Designing a minibinder against a Chaetomiaceae heme haloperoxidase

The target is a heme haloperoxidase family profile domain-containing protein from Chaetomiaceae, or possibly one domain of it.

Target sequence: MLNTLANHGFLPHHGKDISREVTQNALFDALNINKTLGSFLFDFAITTNPTANATTFSLNDLGNHNILEHDASLSRSDAYFGNVLTFNQTVFDETKRYWTGKTINIKMAAKARLARIKTSKATNPTYQMSDLGDAFTYGESAAYVVVFGDKKSGTVKRSWVEWLFEHEQFPQHLGWRRPAELFQSADLDHYMEEMQNITKTLDGPGGPRGKRQASHFGW

Starting binder sequence: GDELRDRFYRLAFRYMMRTVSLAERLAEREERRAADGDDDDDDDDALAEDLKKLEFRSALAAEIIPIMQGGFSDESEAEVESLMERMEAALQ

Folding the sequences together gives this model.
């Protein structure tokens, strides 16, 4: 999503020297995100800059493995397999398998997130997920549904999300507009918690999902 | 160790998110109160308590950020543990 903001000029096009105020303004102007929440996100983004006492970050800094960047991305390769900064269609094609209708909801997002984690664990001998990275996976999965989509319904058009990820541009030509309601940290926290609760149900004590042979978790 | 650092970052994320959420709720409550002219003294006491809580949490967040920016060392380990205890207490 941050590359999309740079492509549209909300962030510096070169993706460098991104300050707290620039971050807050970009997220507010493009997505109607509360500036206090934008400042919170900046606090974590700045931790990726290796320079002590840094006050800016670059989009390239976010690729520093296991600070904010993590394995099991929805659309980018694990660090073991290569470049973590660019969109990977093969990775994203797996994510899309769990979006089983024209409208994506939180349950579908939770399934896609969990599937990427399981695939990464099974195929990446260096797989790691810090507790912070784990928290960010819930936020990232919730965001494309309720920050980019519609927080009232907890849904988003699949075609909008596919365009956003595959082109790193807002799908204004498909009818997408800047959300009319202010997105607040309480909204994000609510949907992250819902996704966590759904994930517990999907990954329950009955063992790995593949051993159950029941397809009702997969739809 | 690495386990302490990981736990600190995860706890800091939760703490700071909850602090922002509290600030948002208090701003909404004050705006609604002013608009509706509601003058319930019990609401005033509860609001004052929550504002003190927000002030305390915000001050603690300012101590957390430098640690997250790479302030982890043997020298800072005791400070990290103290900050974690204070964050956990505040989340009660």
């Amino acid at each position: 999503m941050l590359n999309t903001l740079a492509n549209h000029g909300f962030l510096p096009h070169h993706g460098k020297d991104i300050s707290r105020e620039v971050t807050q303004n970009a997220l507010f102007d493009a997505l109607n995100i509360n500036k206090t929440l934008g400042s919170f996100l900046f606090d974590f983004a700045i931790t990726t800059n290796p320079t002590a006492n840094a006050t800016t970050f670059s989009l390239n800094d976010l690729g520093n493995h296991n600070i904010l960047e993590h394995d099991a991305s929805l659309s980018r390769s694990d660090a073991y397999f290569g470049n973590v900064l660019t969109f990977n269609q093969t990775v994203f094609d797996e994510t899309k398998r769990y979006w089983t209708g024209k409208t994506i909801n939180i349950k579908m997002a939770a399934k896609a997130r969990l599937a990427r984690i399981k695939t990464s664990k099974a195929t990446n001998p260096t797989y790691q997920m810090s507790d912070l990275g784990d928290a960010f996976t819930y936020g990232e999965s919730a965001a494309y549904v309720v920050v980019f989509g519609d927080k009232k319904s907890g849904t988003v058009k699949r075609s909008w999300v596919e365009w956003l990820f595959e082109h790193e541009q807002f799908p204004q030509h498909l009818g997408w507009r800047r959300p009319a309601e202010l997105f607040q940290s309480a909204d994000l926290d609510h949907y992250m918690e819902e996704m966590q609760n759904i994930t517990k149900t999907l990954d329950g004590p009955g063992g790995p999902r593949g051993k159950r042979q029941a397809s009702h978790f997969g739809w | 160790g690495d386990e302490l650092r990981d736990r600190f970052y995860r706890l800091a994320f939760r703490y700071m998110m909850r602090t922002v959420s509290l600030a948002e709720r208090l701003a909404e409550r004050e705006e609604r109160r002013a608009a509706d002219g509601d003058d319930d003294d019990d609401d005033d006491d509860a609001l004052a308590e929550d504002l003190k809580k927000l002030e305390f949490r915000s001050a603690l967040a300012a101590e957390i950020i430098p640690i997250m920016q790479g302030g982890f060392s043997d020298e800072s380990e005791a400070e990290v543990e103290s900050l974690m205890e204070r964050m956990e207490a505040a989340l009660q």

Every structure and every verdict on binding here comes from computation, not measurement.

Round 1. The binder's Ala12, on its first helix, just grazes target Phe44. Does Ala12→Lys hurt or help binding?

Result: It is predicted to hurt, and Ala12 stays. The binder can no longer be placed reliably, perhaps because a long, charged side chain fits poorly beside an aromatic ring.

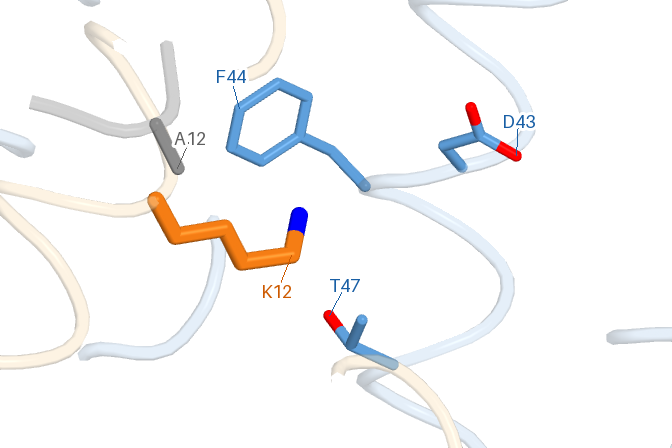
Ala12→Lys, with the old side chain in gray, the new one in orange, and target Asp43, Phe44 and Thr47 in blue. Each close-up shows one of several predicted models, with close polar atoms joined by dashes; only those that persist from model to model count as bonds in the text.

Round 2. While binder Ala12 sits by target Phe44, Ile65 on the second helix rests against target Asp43. Does Ala12→Arg + Ile65→Met improve or worsen binding?

Result: Predicted binding worsens, with no dependable docked structure, and both mutations are dropped. Another long, positive residue at position 12 is a plausible cause, though Met65 may contribute.

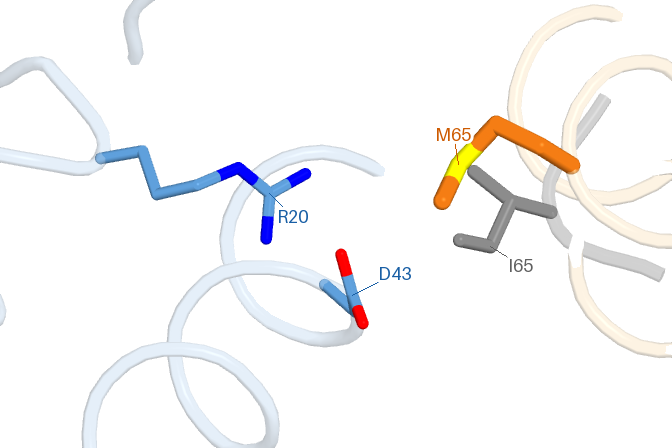
Ile65→Met, overlaid on the earlier pose, with target Arg20 and Asp43.

Round 3. Binder Asp6 touches target Ser130 and the similarly charged Asp131. Binder Arg10 lies against target Asp131 and Ala135, hydrogen-bonds to the Asp131 backbone and forms a salt bridge with Asp134. Would Asp6→Lys + Arg10→Lys damage the interface?

Result: Yes, binding is expected to suffer, so neither is kept. Lysines might seem suited to this acidic patch, but the binder's placement becomes uncertain, leaving no contacts to explain the loss.

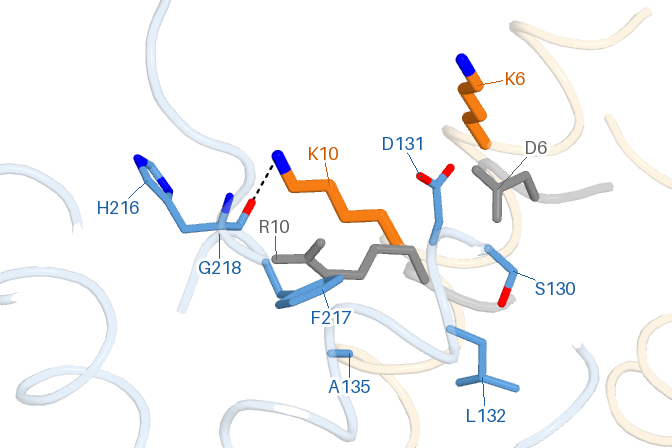
Asp6→Lys + Arg10→Lys near target Ser130, Asp131, Leu132 and Ala135.

Round 4. Binder Val20 meets target Thr36, Phe40 and Ser185. Binder Glu24 lies along target Gln184 and Ser185, hydrogen-bonding to the Ser185 side chain and the backbone of Ser185 and Ala186. Does Val20→Ile + Glu24→Val hurt or help?

Result: It hurts in the prediction, which finds no convincing arrangement, and the pair is discarded. Valine's side chain cannot replace those hydrogen bonds and isoleucine adds bulk, so either could be responsible.

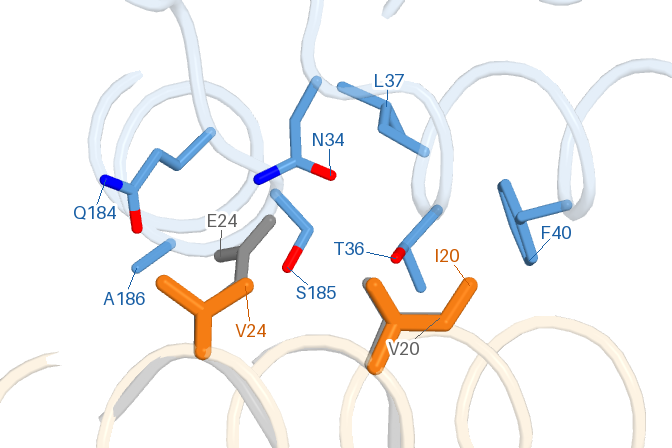
Val20→Ile + Glu24→Val, overlaid on the earlier pose, with target Thr36, Phe40, Ser185 and Ala186.

Round 5. Consider binder Glu24 alone, with its hydrogen bonds to target Ser185 and Ala186. Can you tell whether Glu24→Gln improves or worsens binding?

Result: It worsens modelled binding and leaves the docking in doubt, so Glu24 remains. Glutamine is similar in size but neutral, suggesting that the site prefers a carboxylate to accept its hydrogen bonds.

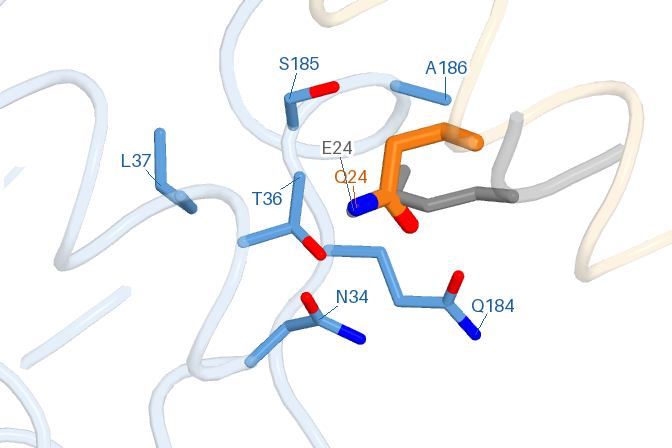
Glu24→Gln beside target Gln184, Ser185 and Ala186.

Round 6. One turn beyond Glu24 and its bonds to target Ser185 and Ala186, binder Glu28 hydrogen-bonds to target Gln184. Would Glu24→Asp + Glu28→Asn damage the interface?

Result: No, predicted binding holds about level, and the best design so far is unchanged. Asp24 hydrogen-bonds to target Asn34, Thr36 and Ser185, while Asn28 still reaches Gln184. Keeping the carboxylate at position 24 may explain the tolerance.

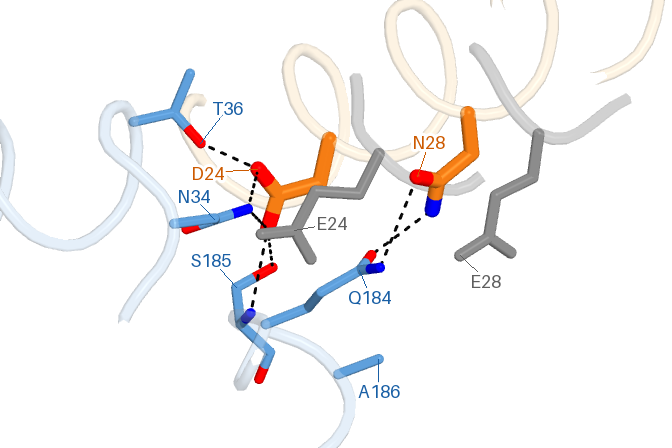
Glu24→Asp + Glu28→Asn with target Asn34, Thr36, Gln184 and Ser185.

Round 7. Binder Arg10 has its salt bridge to target Asp134, and binder Met16 lies across target Phe40, Asp43 and Phe44. Does Arg10→Ser + Met16→Leu hurt or help?

Result: It helps predicted binding, and both mutations carry forward. Ser10 touches only Asp131, Leu16 keeps both phenylalanines, and binder Asp6 gains a hydrogen bond to the target's Leu132 backbone. The salt bridge appears dispensable and leucine may suit the aromatic patch, but neither mutation can be credited alone.

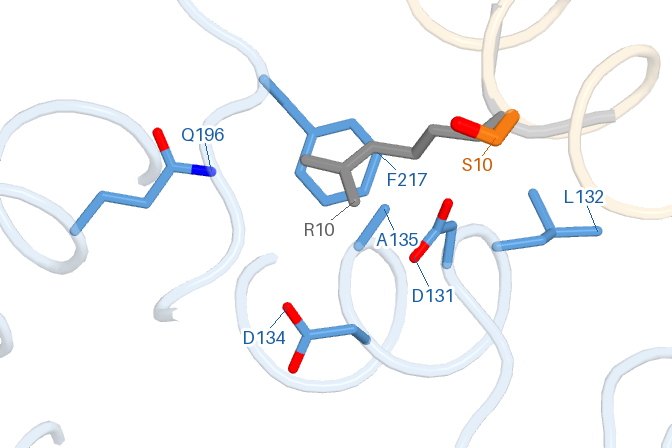
Arg10→Ser near target Asp131, Leu132, Asp134 and Ala135.

Round 8. Binder Leu16 now rests on target Phe40 and Phe44. Does Leu16→Thr improve or worsen binding?

Result: It worsens computed binding, and Leu16 is retained. No trustworthy pose emerges, and threonine is probably too short and polar to cover the two rings.

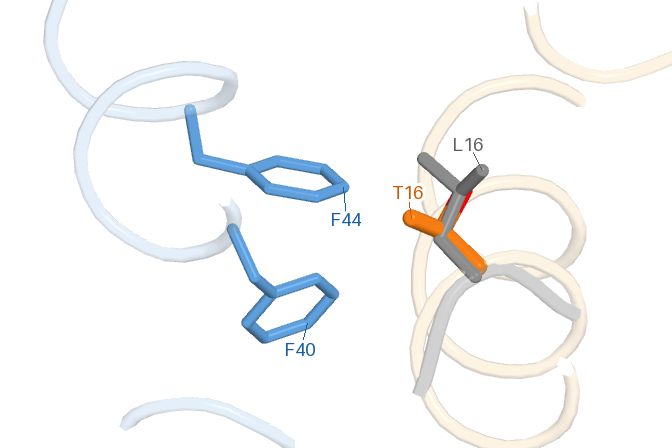
Leu16→Thr facing target Phe40 and Phe44.

Round 9. In the best design so far, binder Val20 presses against target Thr36 and Ser185. Would Val20→Ala damage the interface?

Result: No, binding is predicted to benefit greatly, and Ala20 is adopted. It only brushes those two residues, but binder Glu24 gains contact with target Asn34 and Thr36. The smaller side chain seems to make room for its neighbor to settle in.

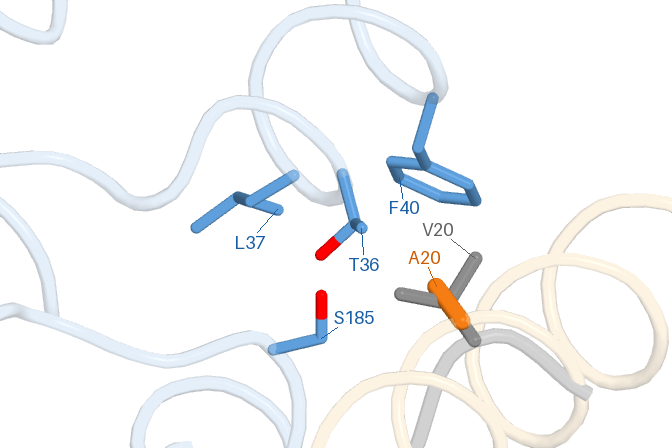
Val20→Ala among target Thr36, Leu37, Phe40 and Ser185.

Round 10. On the second helix, binder Gln69 leans on target Ile46 and hydrogen-bonds to the backbone of target Ala54. Does Gln69→Arg hurt or help?

Result: It is computed to hurt, so Gln69 stays. Arginine makes the same contacts, which therefore do not explain the decline.

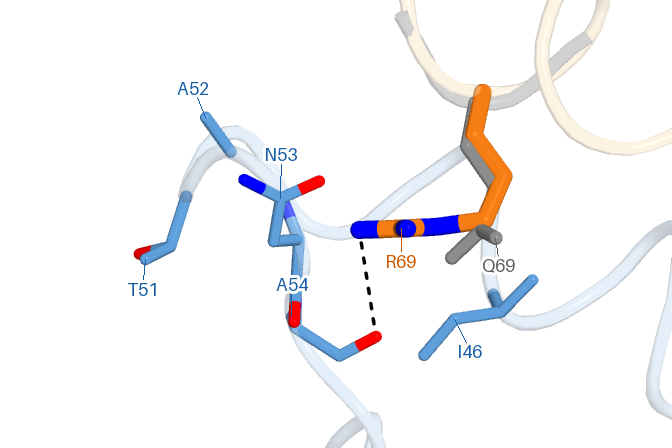
Gln69→Arg near target Ile46, Asn53 and Ala54.

Round 11. Binder Ala20 makes only faint contact with target Thr36 and Ser185. Can you tell whether Ala20→Lys improves or worsens binding?

Result: It worsens predicted binding and is set aside. Lys20 reaches target Phe40 and binder Met68 picks up target Asp43, but binder Glu24 loses its contacts with target Asn34 and Thr36, including a hydrogen bond to the latter. Lysine likely crowds the space that alanine leaves open.

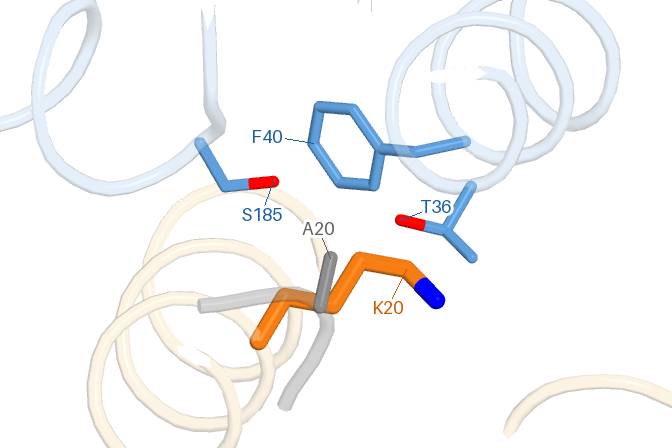
Ala20→Lys with target Thr36, Phe40 and Ser185.

Round 12. Binder Met17 nestles against target Phe40, Leu188 and Asp189, while Leu47, on the binder's second helix, has no consistent partner on the target. Would Met17→Arg + Leu47→Asp damage the interface?

Result: Yes, modelled binding suffers badly, with no reliable placement, and both are rejected. Arginine may bury a charge in a largely hydrophobic site, and aspartate may destabilize the binder's own fold. Their effects cannot be separated here.

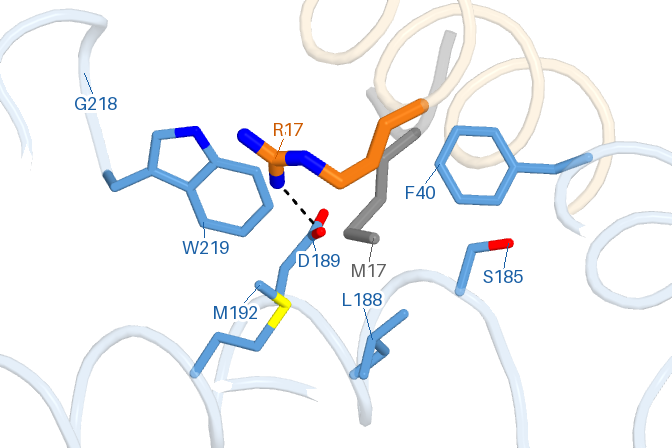
Met17→Arg among target Phe40, Leu188, Asp189 and Met192.

Round 13. Binder Asp2 makes no lasting contact with the target, and binder Ala20 skims target Thr36 and Ser185. Does Asp2→Ala + Ala20→Val hurt or help?

Result: It hurts predicted binding severely, and neither is kept. Ala2 remains unengaged. Val20 presses on Thr36 and Ser185 again, and although binder Ser21 gains hydrogen bonds to Ser185, binder Glu24 loses target Asn34 and Thr36. This mirrors round 9, pointing to valine as the likely cause.

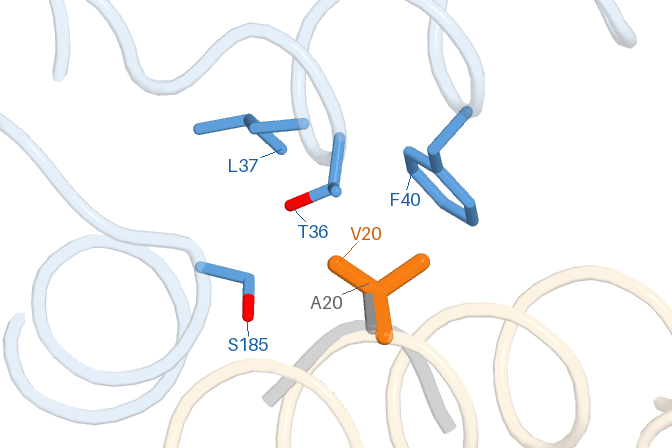
Ala20→Val beside target Thr36, Leu37, Phe40 and Ser185.

Round 14. Binder Leu16 covers target Phe40 and Phe44, and binder Arg18 forms a salt bridge with target Asp189. Does Leu16→Tyr + Arg18→Tyr improve or worsen binding?

Result: Computed binding worsens sharply, the pose becomes uncertain, and the pair is dropped. Tyrosine may be too bulky at position 16, and it cannot supply the positive charge at position 18. Either or both could matter.

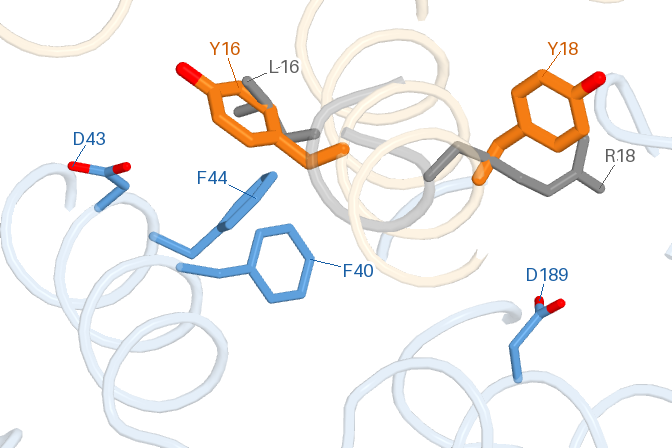
Leu16→Tyr + Arg18→Tyr with target Phe40, Asp43, Phe44 and Asp189.

Round 15. Binder Tyr9 touches target Leu132, while binder Ser21 sits against target Ala186 and hydrogen-bonds to its backbone. Would Tyr9→Phe + Ser21→Ile damage the interface?

Result: No, binding is expected to benefit, and both join the best design so far. Phe9 keeps Leu132 and adds target Thr47, while Ile21 spreads across target Ser185, Ala186 and Asp189. Broader packing plausibly outweighs the lost hydrogen bond, though each mutation's share is unknown.

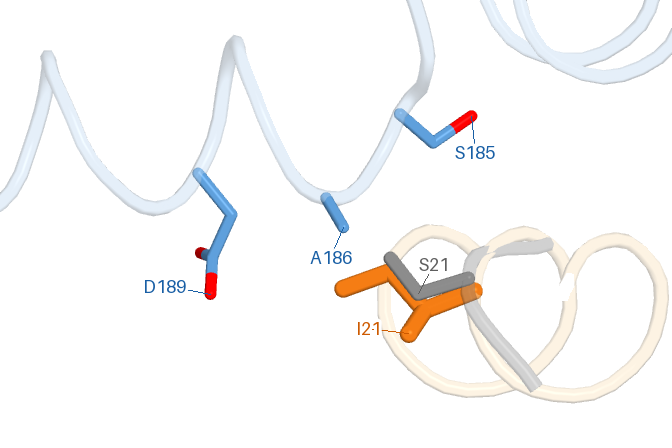
Ser21→Ile facing target Ser185, Ala186 and Asp189.

Round 16. Binder Ala23 has no regular contact with the target, and binder Glu28 hydrogen-bonds to target Gln184. Does Ala23→Ile + Glu28→Asp hurt or help?

Result: Neither. Predicted binding is about the same, and the mutations are not carried forward. Ile23 reaches target Thr36 and Asp28 preserves the bond to Gln184, so an added contact need not bring a gain.

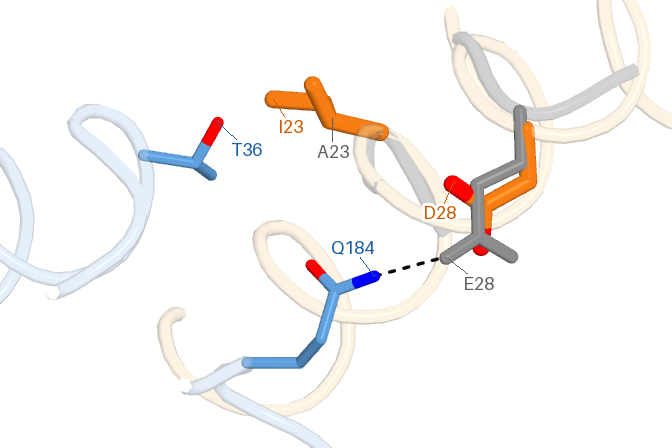
Ala23→Ile + Glu28→Asp with target Thr36 and Gln184.

The best design overall carries Tyr9→Phe + Arg10→Ser + Met16→Leu + Val20→Ala + Ser21→Ile. It is predicted to bind far better than the starting design, and its interface is modelled with confidence.

Final binder sequence: GDELRDRFFSLAFRYLMRTAILAERLAEREERRAADGDDDDDDDDALAEDLKKLEFRSALAAEIIPIMQGGFSDESEAEVESLMERMEAALQ

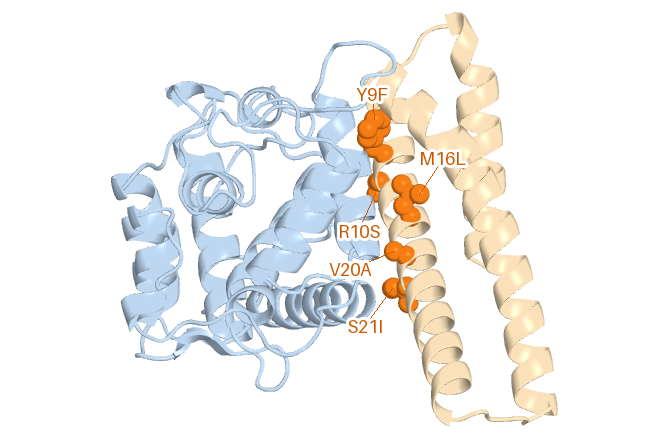
The whole final complex, with the target in pale blue, the binder in pale orange and the side chains that differ from the start as orange spheres.

Against this target, the predictions favor a hydrophobic face along the binder's first helix. Phe13, never varied here, sits at its center against target Phe40, Phe44, Leu132, Ala135, Phe136 and Met192. Around it, the favored binder has phenylalanine at 9, leucine at 16, methionine at 17 and isoleucine at 21. Position 20 does best as a small alanine, apparently letting a carboxylate at 24 engage target Asn34 and Thr36 as well as Ser185 and Ala186.

Polar residues occupy the edges: binder Asp6 and Ser10 lie by target Asp131, and a hydrogen-bonding side chain at 28 meets target Gln184. From the second helix, Ile65, Met68 and Gln69 add support along target Asp43, Phe44, Ile46 and Thr47.

The predictions disfavor lysine at 12, threonine at 16, larger side chains at 20, loss of the carboxylate at 24 and arginine at 69. Paired mutations also cast doubt, less directly, on lysines at 6 and 10, arginine at 12 or 17, tyrosines at 16 and 18, and aspartate at 47.